Student: A proline sits in a loop on the target's surface, with a glycine on one side and a glutamate on the other. What does a binder need to fit there? The target is a flavin reductase from Pseudomonadota, and the binder is a 74-residue miniprotein.

Target: MSESVAIDRTQFREAMARLGAAVNIVTTKGPEGDVGITVSAVCSVTDDPATVLVCINRSSRQHDIFKATGVLCVNILSHKDEELSPIFAGKDNLPMPERFARAHWTRLVTGAPVLESAAASLDCKVEQTVEVGTHTVFFCAVQAIHLGSSTSGLIYHGRAYHHLHRQPQ

Starting binder: SLEEMIEDIVKDNPEIQKLKDGESFTTEKDGYKFTIIPSKKPNTYQAIVRDDKKVYMFKITIDGGKIKVEEIKQ

Folding the sequences together gives this model.
Amino acid sequence: MSESVAIDRTQFREAMARLGAAVNIVTTKGPEGDVGITVSAVCSVTDDPATVLVCINRSSRQHDIFKATGVLCVNILSHKDEELSPIFAGKDNLPMPERFARAHWTRLVTGAPVLESAAASLDCKVEQTVEVGTHTVFFCAVQAIHLGSSTSGLIYHGRAYHHLHRQPQ
Amino acid sequence: SLEEMIEDIVKDNPEIQKLKDGESFTTEKDGYKFTIIPSKKPNTYQAIVRDDKKVYMFKITIDGGKIKVEEIKQ
């Protein structure tokens, strides 16, 4: 076994800033109320069965709640949801109930909060977790889907938000 | 009952009362997975318990060595 190469964290973060990623809010229902966190580390794994992965930092206060409930919703943000992204990333350190009060939420089948304005929401049961360094990878089986009315997406690229719109018919 | 199991877990594992914000305690017993997380309020804890089918949630309060466990419905 060879030793791993030490990669500069600033250089790695710069490289990842150029990737461009959909912005999501991942949610669950905990004993003291709803919890949610802004995440870009979401990926489709397979469509048979419909499976996504989500990476959550183990130092996050919400991490152990997600792992313990075993359910989560991936809310894929539309352009209308841009202001929610920094809020659920901890901007102004708002209490969790105040973060949720900034939008309208519903439920599908797991009880996890579903963002009504989202471009799409994937309501999931966690099937497996794997710890990698500072993060846990959650492999999530999709239980229900809500497709929003929005025709746009929200992307984080170059440390800035960008709105993507469908081409006109 | 799950309340009695939680009370026993708290009694048997004194490190639970030493948990700091951001820490948790996890154990398995009788086909259930138990996760205990400190609340912001002193001497108060959240418990999440699940099996293959259902998730149960509890509030734990410890006052003067007395452990109170109350189910949070849903």

Tutor: All the structures and outcomes here come from computer prediction, and none has been tested experimentally. That proline is the target's Pro31, which lies beside a helix carrying Asp64, Ile65, Ala68 and Thr69. The binder lays its sheet across both, with its Gln46, Ile48, Met57 and Ile72 around the proline. Each round changes the parent, meaning the best binder so far.

Student: What happens with Asp21Glu, Glu23Ser, Gln46Arg and Met57Leu?

Tutor: Predicted binding is sharply reduced, and the binder has no reliable placement. In the parent, Asp21 forms a salt bridge with the target's Arg61, and Gln46 hydrogen-bonds to the target's Glu32. Both new side chains could suit those partners by charge, so their length may be a problem, but no single change can be blamed.

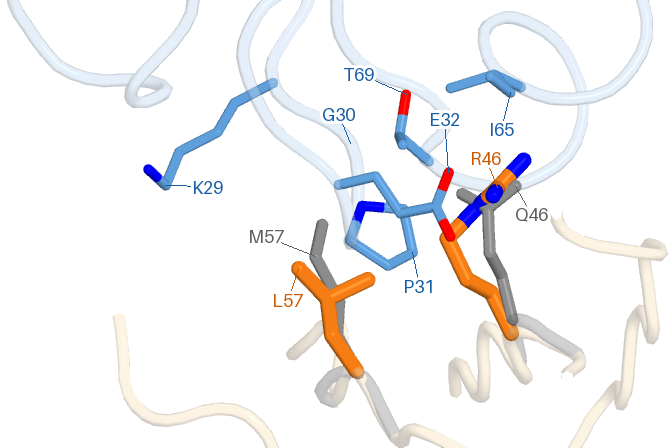
Gln46Arg and Met57Leu on the parent's pose near Pro31 and Glu32, with old side chains gray, new ones orange and target residues blue. In every panel, a dashed line is a polar contact in that particular model; a bond that most other predictions lack is treated as absent in the text.

Student: And Lys40Glu, Gln46Leu, Ile48Val and Ile72Val?

Tutor: The modelled interface deteriorates badly, leaving no trustworthy arrangement. Glutamate ought to relieve the repulsion between the binder's Lys40 and the target's Arg61. However, leucine cannot make Gln46's hydrogen bond, and both valines shorten side chains that rest on the target's Pro31.

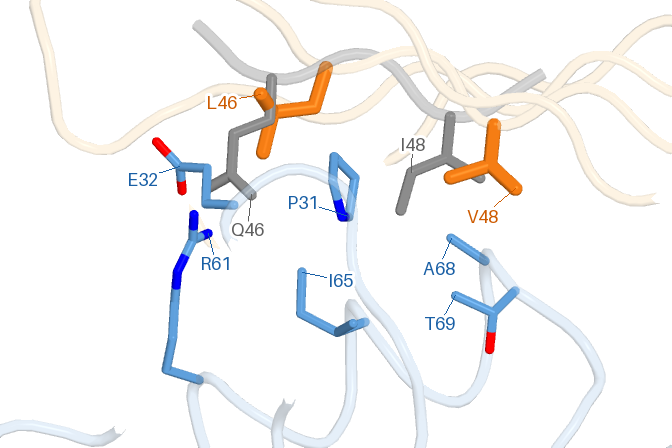
Ile48Val and Gln46Leu with target Pro31, Glu32, Ile65 and Ala68.

Student: How about Gly22Gln, Lys40Arg, Met57Ile and Ile72Leu?

Tutor: These are expected to reduce affinity greatly, and the docking becomes uncertain. Positions 57 and 72 stay hydrophobic but take new shapes where they met the target's Pro31. Losing a flexible glycine might also strain the binder's loop.

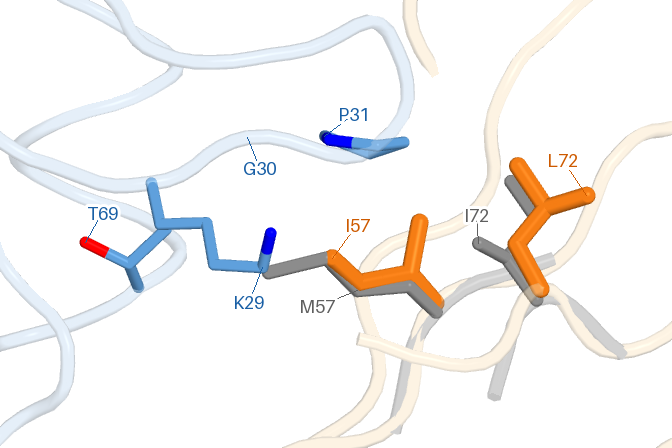
Met57Ile and Ile72Leu on the parent's pose, by target Gly30 and Pro31.

Student: What do Ile37Lys and Lys40Val do?

Tutor: The modelled interaction gets far weaker, with no dependable structure for the complex. The binder's Ile37 lies against the target's Asp64 and Ile65. Lysine might pair with the aspartate, but burying its charge beside the isoleucine could be costly.

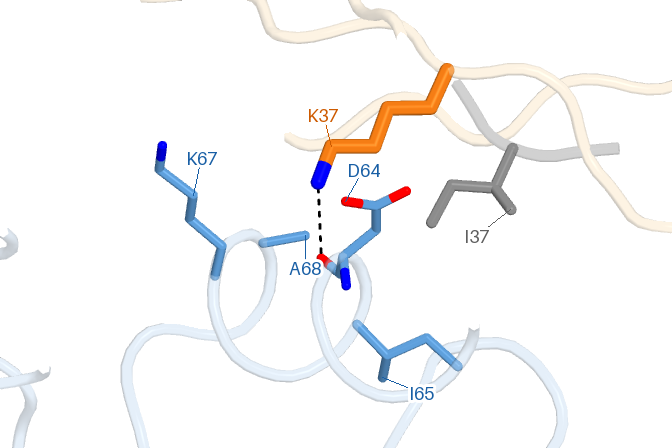
Ile37Lys beside target Asp64 and Ile65.

Student: Suppose Lys40Val comes with Glu23Leu and Ser39Glu?

Tutor: Predicted binding again falls steeply, and no clear binding mode emerges. The binder's Ser39 hydrogen-bonds to the target's Glu32, so glutamate there would replace a donor with a like charge. Lys40Val is shared with the previous round, though, and could contribute to both results.

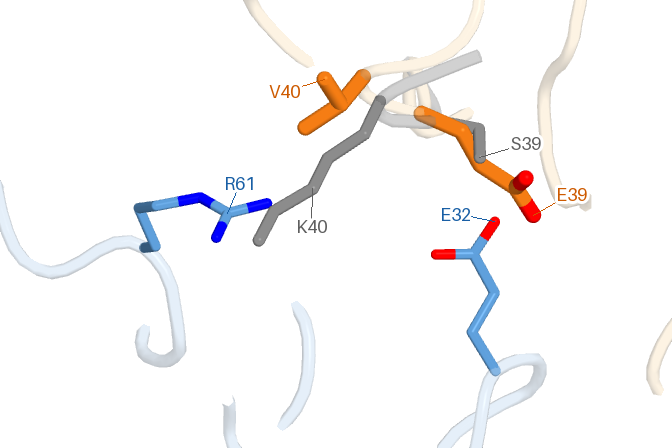
Lys40Val and Ser39Glu on the parent's pose, near target Glu32 and Arg61.

Student: Where do Lys40Glu, Ile48Thr and Arg50Ser lead?

Tutor: To a much poorer modelled interface, too uncertain to read contacts from. The binder's Ile48 bridges the target's Pro31 and the helix residues Ile65, Ala68 and Thr69. A smaller, polar threonine would probably fill that largely nonpolar space less well.

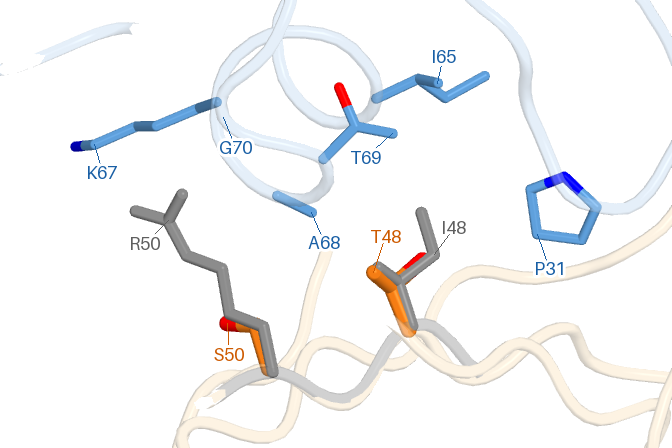
Ile48Thr and Arg50Ser on the parent's pose, facing target Pro31, Ile65, Ala68 and Thr69.

Student: What about Glu4Asp, Gln46His, Arg50Lys and Met57Phe?

Tutor: Predicted binding is essentially unchanged, so the starting design remains the parent. Phenylalanine keeps methionine's contacts with the target's Gly30 and Pro31 and extends to Lys29 and Thr69. Histidine, however, lacks the hydrogen bond to the target's Glu32, and the binder's Ser24 and Ile37 lose packing against the helix. Gains and losses may cancel.

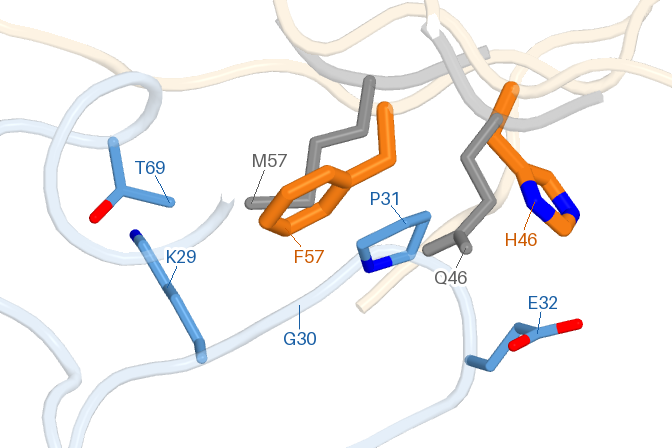
Met57Phe and Gln46His with target Lys29, Pro31, Glu32 and Thr69.

Student: And Lys33Met, Ala47Gly and Arg50Asp?

Tutor: This set is predicted to diminish binding severely, with the binder's position left unresolved. All three original residues only graze the target, so lost contacts explain little. Glycine may loosen the strand, and aspartate may be repelled by the exposed carbonyls at the end of the target's helix.

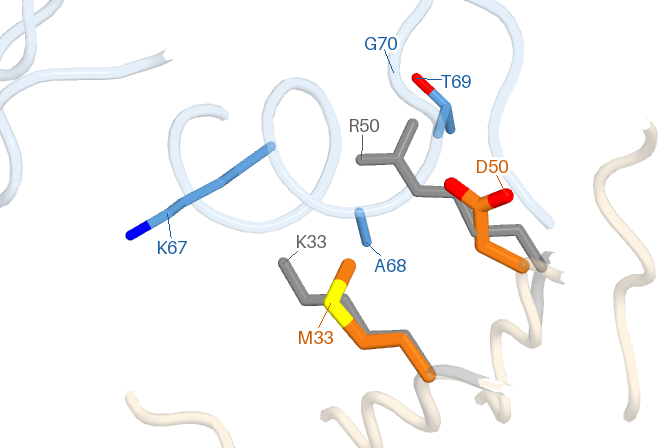
Arg50Asp and Lys33Met on the parent's pose, near target Lys67 and Ala68.

Student: What comes of Glu23Lys, Lys33Glu and Gln46Asn?

Tutor: Predicted binding is improved, and this becomes the parent. The shorter Asn46 still rests on the target's Pro31 and hydrogen-bonds to Glu32. The binder's Pro38 gains a backbone hydrogen bond to the target's Arg61, Lys40 eases away from that arginine, and Ile37 loses contact with the target's Asp64. Neither charge swap makes a steady contact, although each removes a like charge near the target's Asp64 or Lys67. The credit belongs to the set.

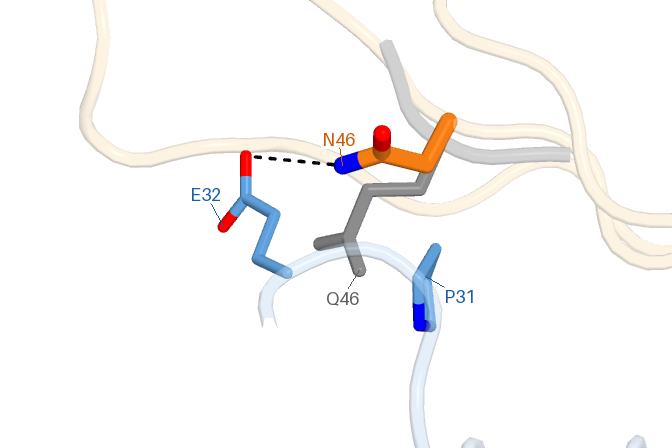
Gln46Asn against target Pro31 and Glu32.

Student: How do Asn46Thr and Ile72Asn compare with that parent?

Tutor: The modelled interaction gets weaker. Threonine still touches the target's Pro31 and Glu32 but makes no hydrogen bond to the glutamate. Asn72 trades nonpolar contact with the proline for a hydrogen bond to its backbone, which apparently does not repay the losses.

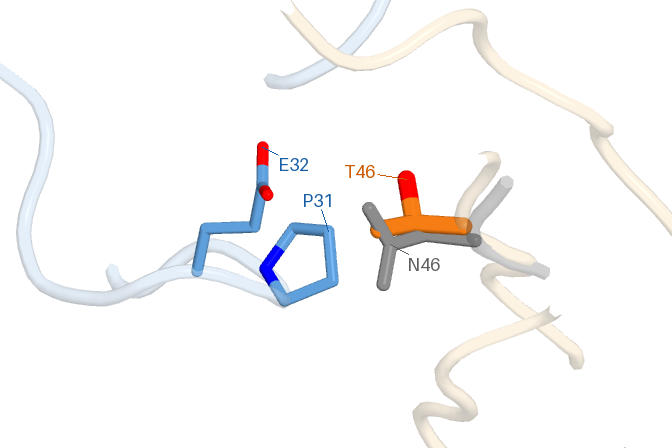
Asn46Thr beside target Pro31 and Glu32.

Student: And Lys40Arg, Met57Tyr and Ile72Glu?

Tutor: Expected affinity drops a long way, and the model settles on no convincing complex. Glutamate puts a charge where isoleucine covered the target's Pro31, while tyrosine brings a hydroxyl that may lack a partner. Either could contribute, as could the arginine.

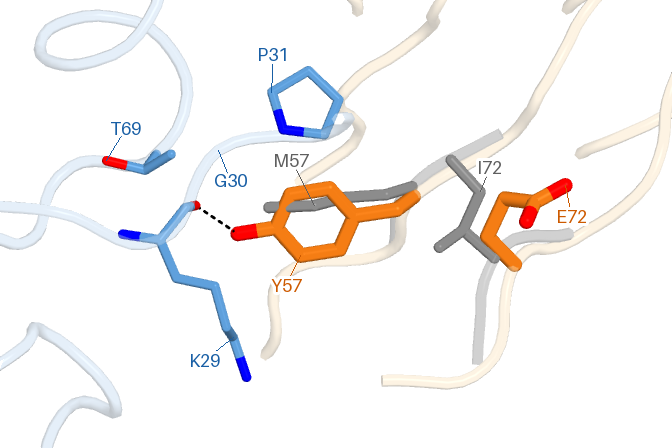
Met57Tyr and Ile72Glu around target Gly30 and Pro31.

Student: What about Ser24Glu, Lys41Asn and Met57Val?

Tutor: There is a large loss of predicted binding, and the orientation is unreliable. The binder's Ser24 hydrogen-bonds to the target's Asp64, which would probably repel a glutamate. Valine may also be too short to cover the target's Gly30 and Pro31.

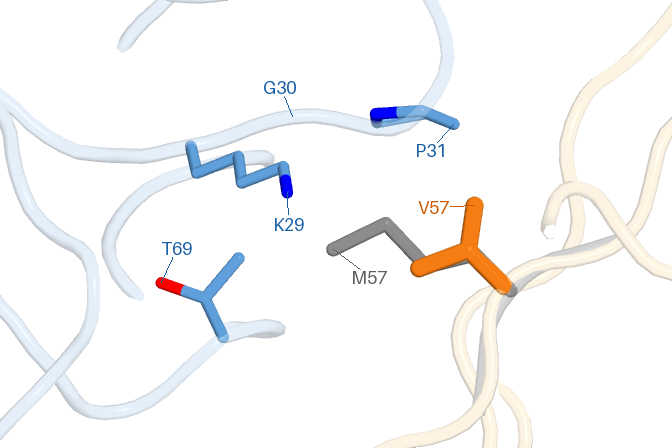
Met57Val on the parent's pose, by target Gly30 and Pro31.

Student: What happens with Val55Leu and Met57Phe?

Tutor: The modelled interface improves, and both changes carry forward. Val55 only brushed the target's Thr69, whereas leucine lies against it and Lys29. The phenylalanine ring spans the target's Lys29, Gly30, Pro31 and Thr69, and glycine's lack of a side chain lets a flat ring come close. The binder's Arg50 now hydrogen-bonds to the target's Ala68 backbone, and its Gln74 to the target's Lys29. These gains seem to outweigh the loss of Pro38's bond and the return of Lys40's repulsion.

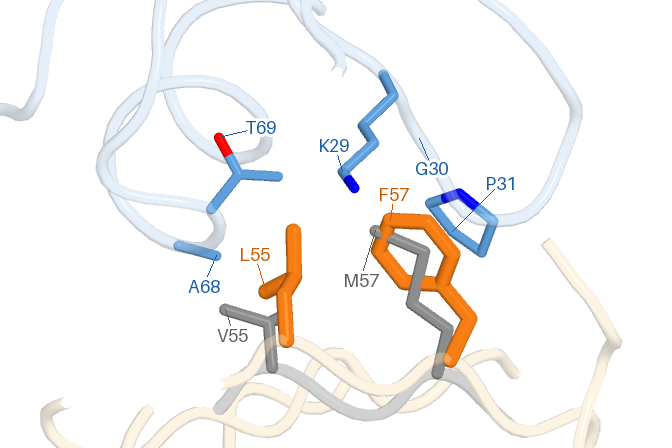
Met57Phe and Val55Leu with target Lys29, Gly30, Pro31 and Thr69.

Student: Then Lys40Ser and Arg50Tyr?

Tutor: Predicted binding is reduced. Serine removes the like charge near the target's Arg61, but tyrosine gives up arginine's bond to the Ala68 backbone and its contact with Thr69, merely skimming the target's Lys125. The binder's Leu55 also slips off the target's Lys29. This suggests those contacts are worth more than relieving the repulsion.

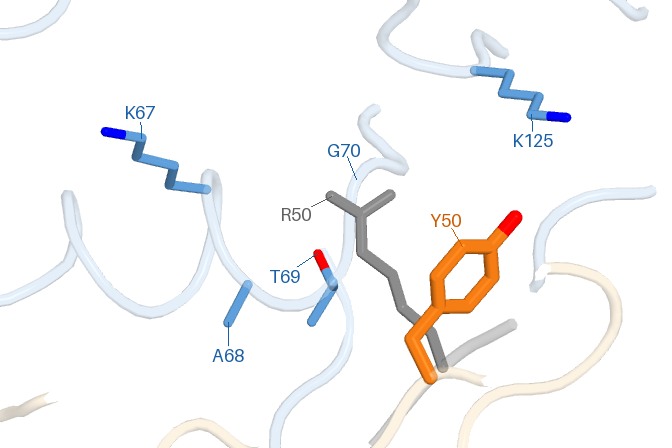
Arg50Tyr near target Ala68, Thr69 and Lys125.

Student: How do Lys40Leu, Arg50Met, Phe57Gln and Ile72Tyr fare?

Tutor: They are expected to reduce affinity drastically, and no credible docking remains. Methionine cannot donate arginine's hydrogen bond, glutamine replaces the ring covering the target's loop, and tyrosine may crowd the target's Pro31. Their effects cannot be separated.

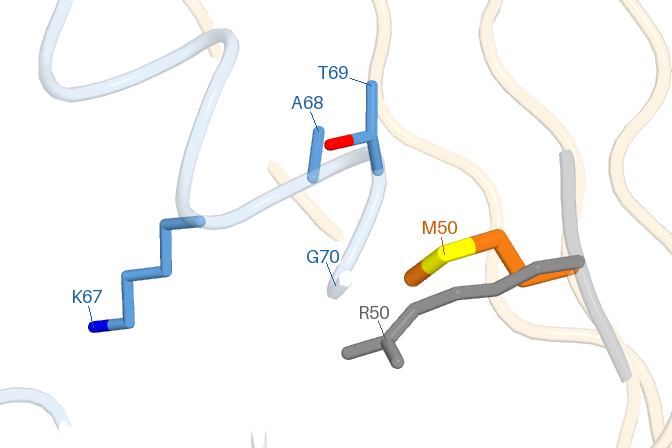
Arg50Met on the parent's pose, by target Lys67, Ala68 and Thr69.

Student: And Ser39Gly, Leu55Val and Phe57Leu?

Tutor: The modelled interaction gets much weaker. Leu57 reaches only the target's Pro31, Val55 hardly meets Thr69, and glycine has no hydroxyl for Glu32. The hydrogen bonds from the binder's Arg50 and Gln74 disappear too. Its Lys40 shifts from the target's Arg61 to Glu32, gaining a backbone hydrogen bond, but that does not appear to compensate for the thinner coverage.

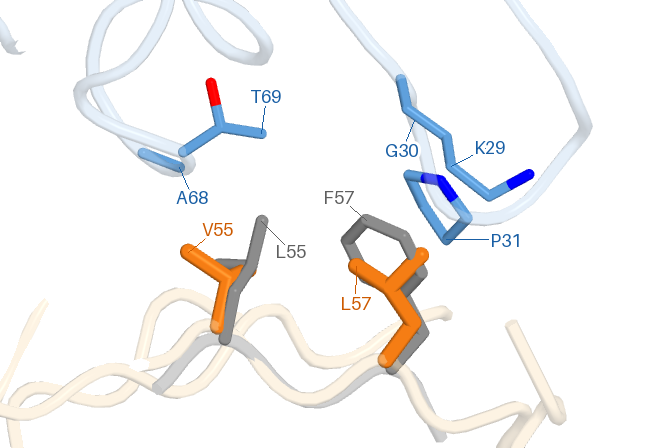
Phe57Leu and Leu55Val facing target Lys29, Pro31 and Thr69.

Student: What do Asp8Gln, Ile37Leu, Arg50Lys and Glu70Ser do?

Tutor: Together they are predicted to boost binding, giving a new parent. Where arginine bonded to the target's Ala68 backbone, Lys50 bonds to both Lys67 and Ala68. A positive donor suits the free carbonyls at a helix's end. Leu37 contacts the target's Asp64 instead of Ile65, and the binder's Ser24 adds a backbone hydrogen bond to that aspartate. The binder's Asp21 pairs with the target's Arg61, while Lys40's repulsion fades. Gln8 and Ser70 make no lasting contact. Arg50Lys also appeared in the earlier neutral round, so it cannot take the credit alone.

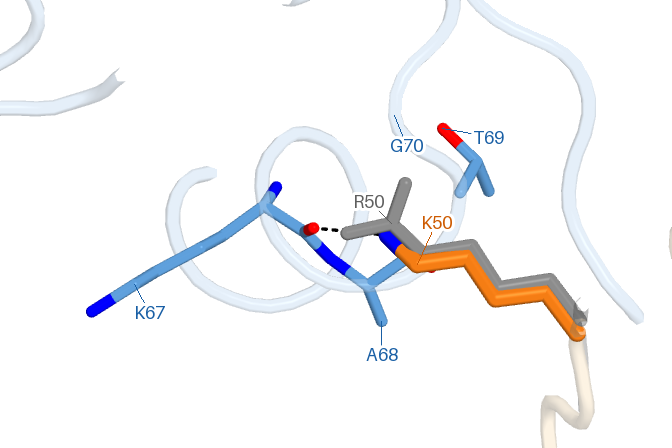
Arg50Lys beside target Lys67 and Ala68.

Student: What about Glu28Asp and Tyr45Phe?

Tutor: Predicted binding stays about the same, and the parent is kept. Both are conservative changes at strand positions that do not steadily touch the target, before or after.

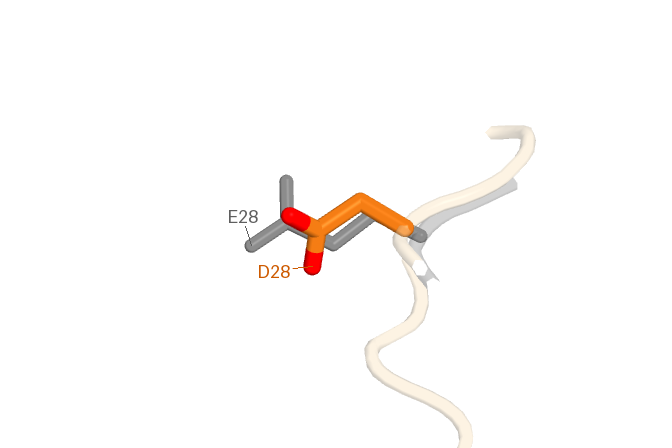
Glu28Asp, with no target residue close enough to draw.

Student: Which design comes out best?

Tutor: The one combining Asp8Gln, Glu23Lys, Lys33Glu, Ile37Leu, Gln46Asn, Arg50Lys, Val55Leu, Met57Phe and Glu70Ser. Its modelled interface is confident, and its predicted binding is far better than the starting design's.

Final binder: SLEEMIEQIVKDNPEIQKLKDGKSFTTEKDGYEFTILPSKKPNTYNAIVKDDKKLYFFKITIDGGKIKVSEIKQ

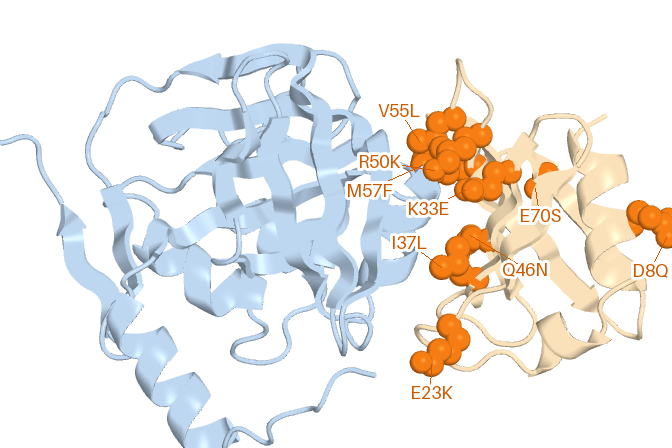
The final complex, with the target pale blue, the binder pale orange and side chains that differ from the start as orange spheres.

Student: So what does this target want from a binder?

Tutor: The predictions favor broad nonpolar cover over the target's Pro31 and its neighbors, supplied by the binder's Ile48, Leu55, Phe57 and Ile72, with Thr35 and Leu37 along the target's helix. Around that core they favor well-placed polar partners: Ser39 and Asn46 for the target's Glu32, Ser24 for Asp64, Asp21 for Arg61, Gln74 for Lys29, and Lys50 for the backbone at the helix's end.

They disfavor smaller or polar side chains in the core, acids facing the target's Glu32 or Asp64, and losing the donors at binder positions 39, 46 and 50. Because the changes came in groups, these are inferred patterns, and no residue's contribution has been isolated.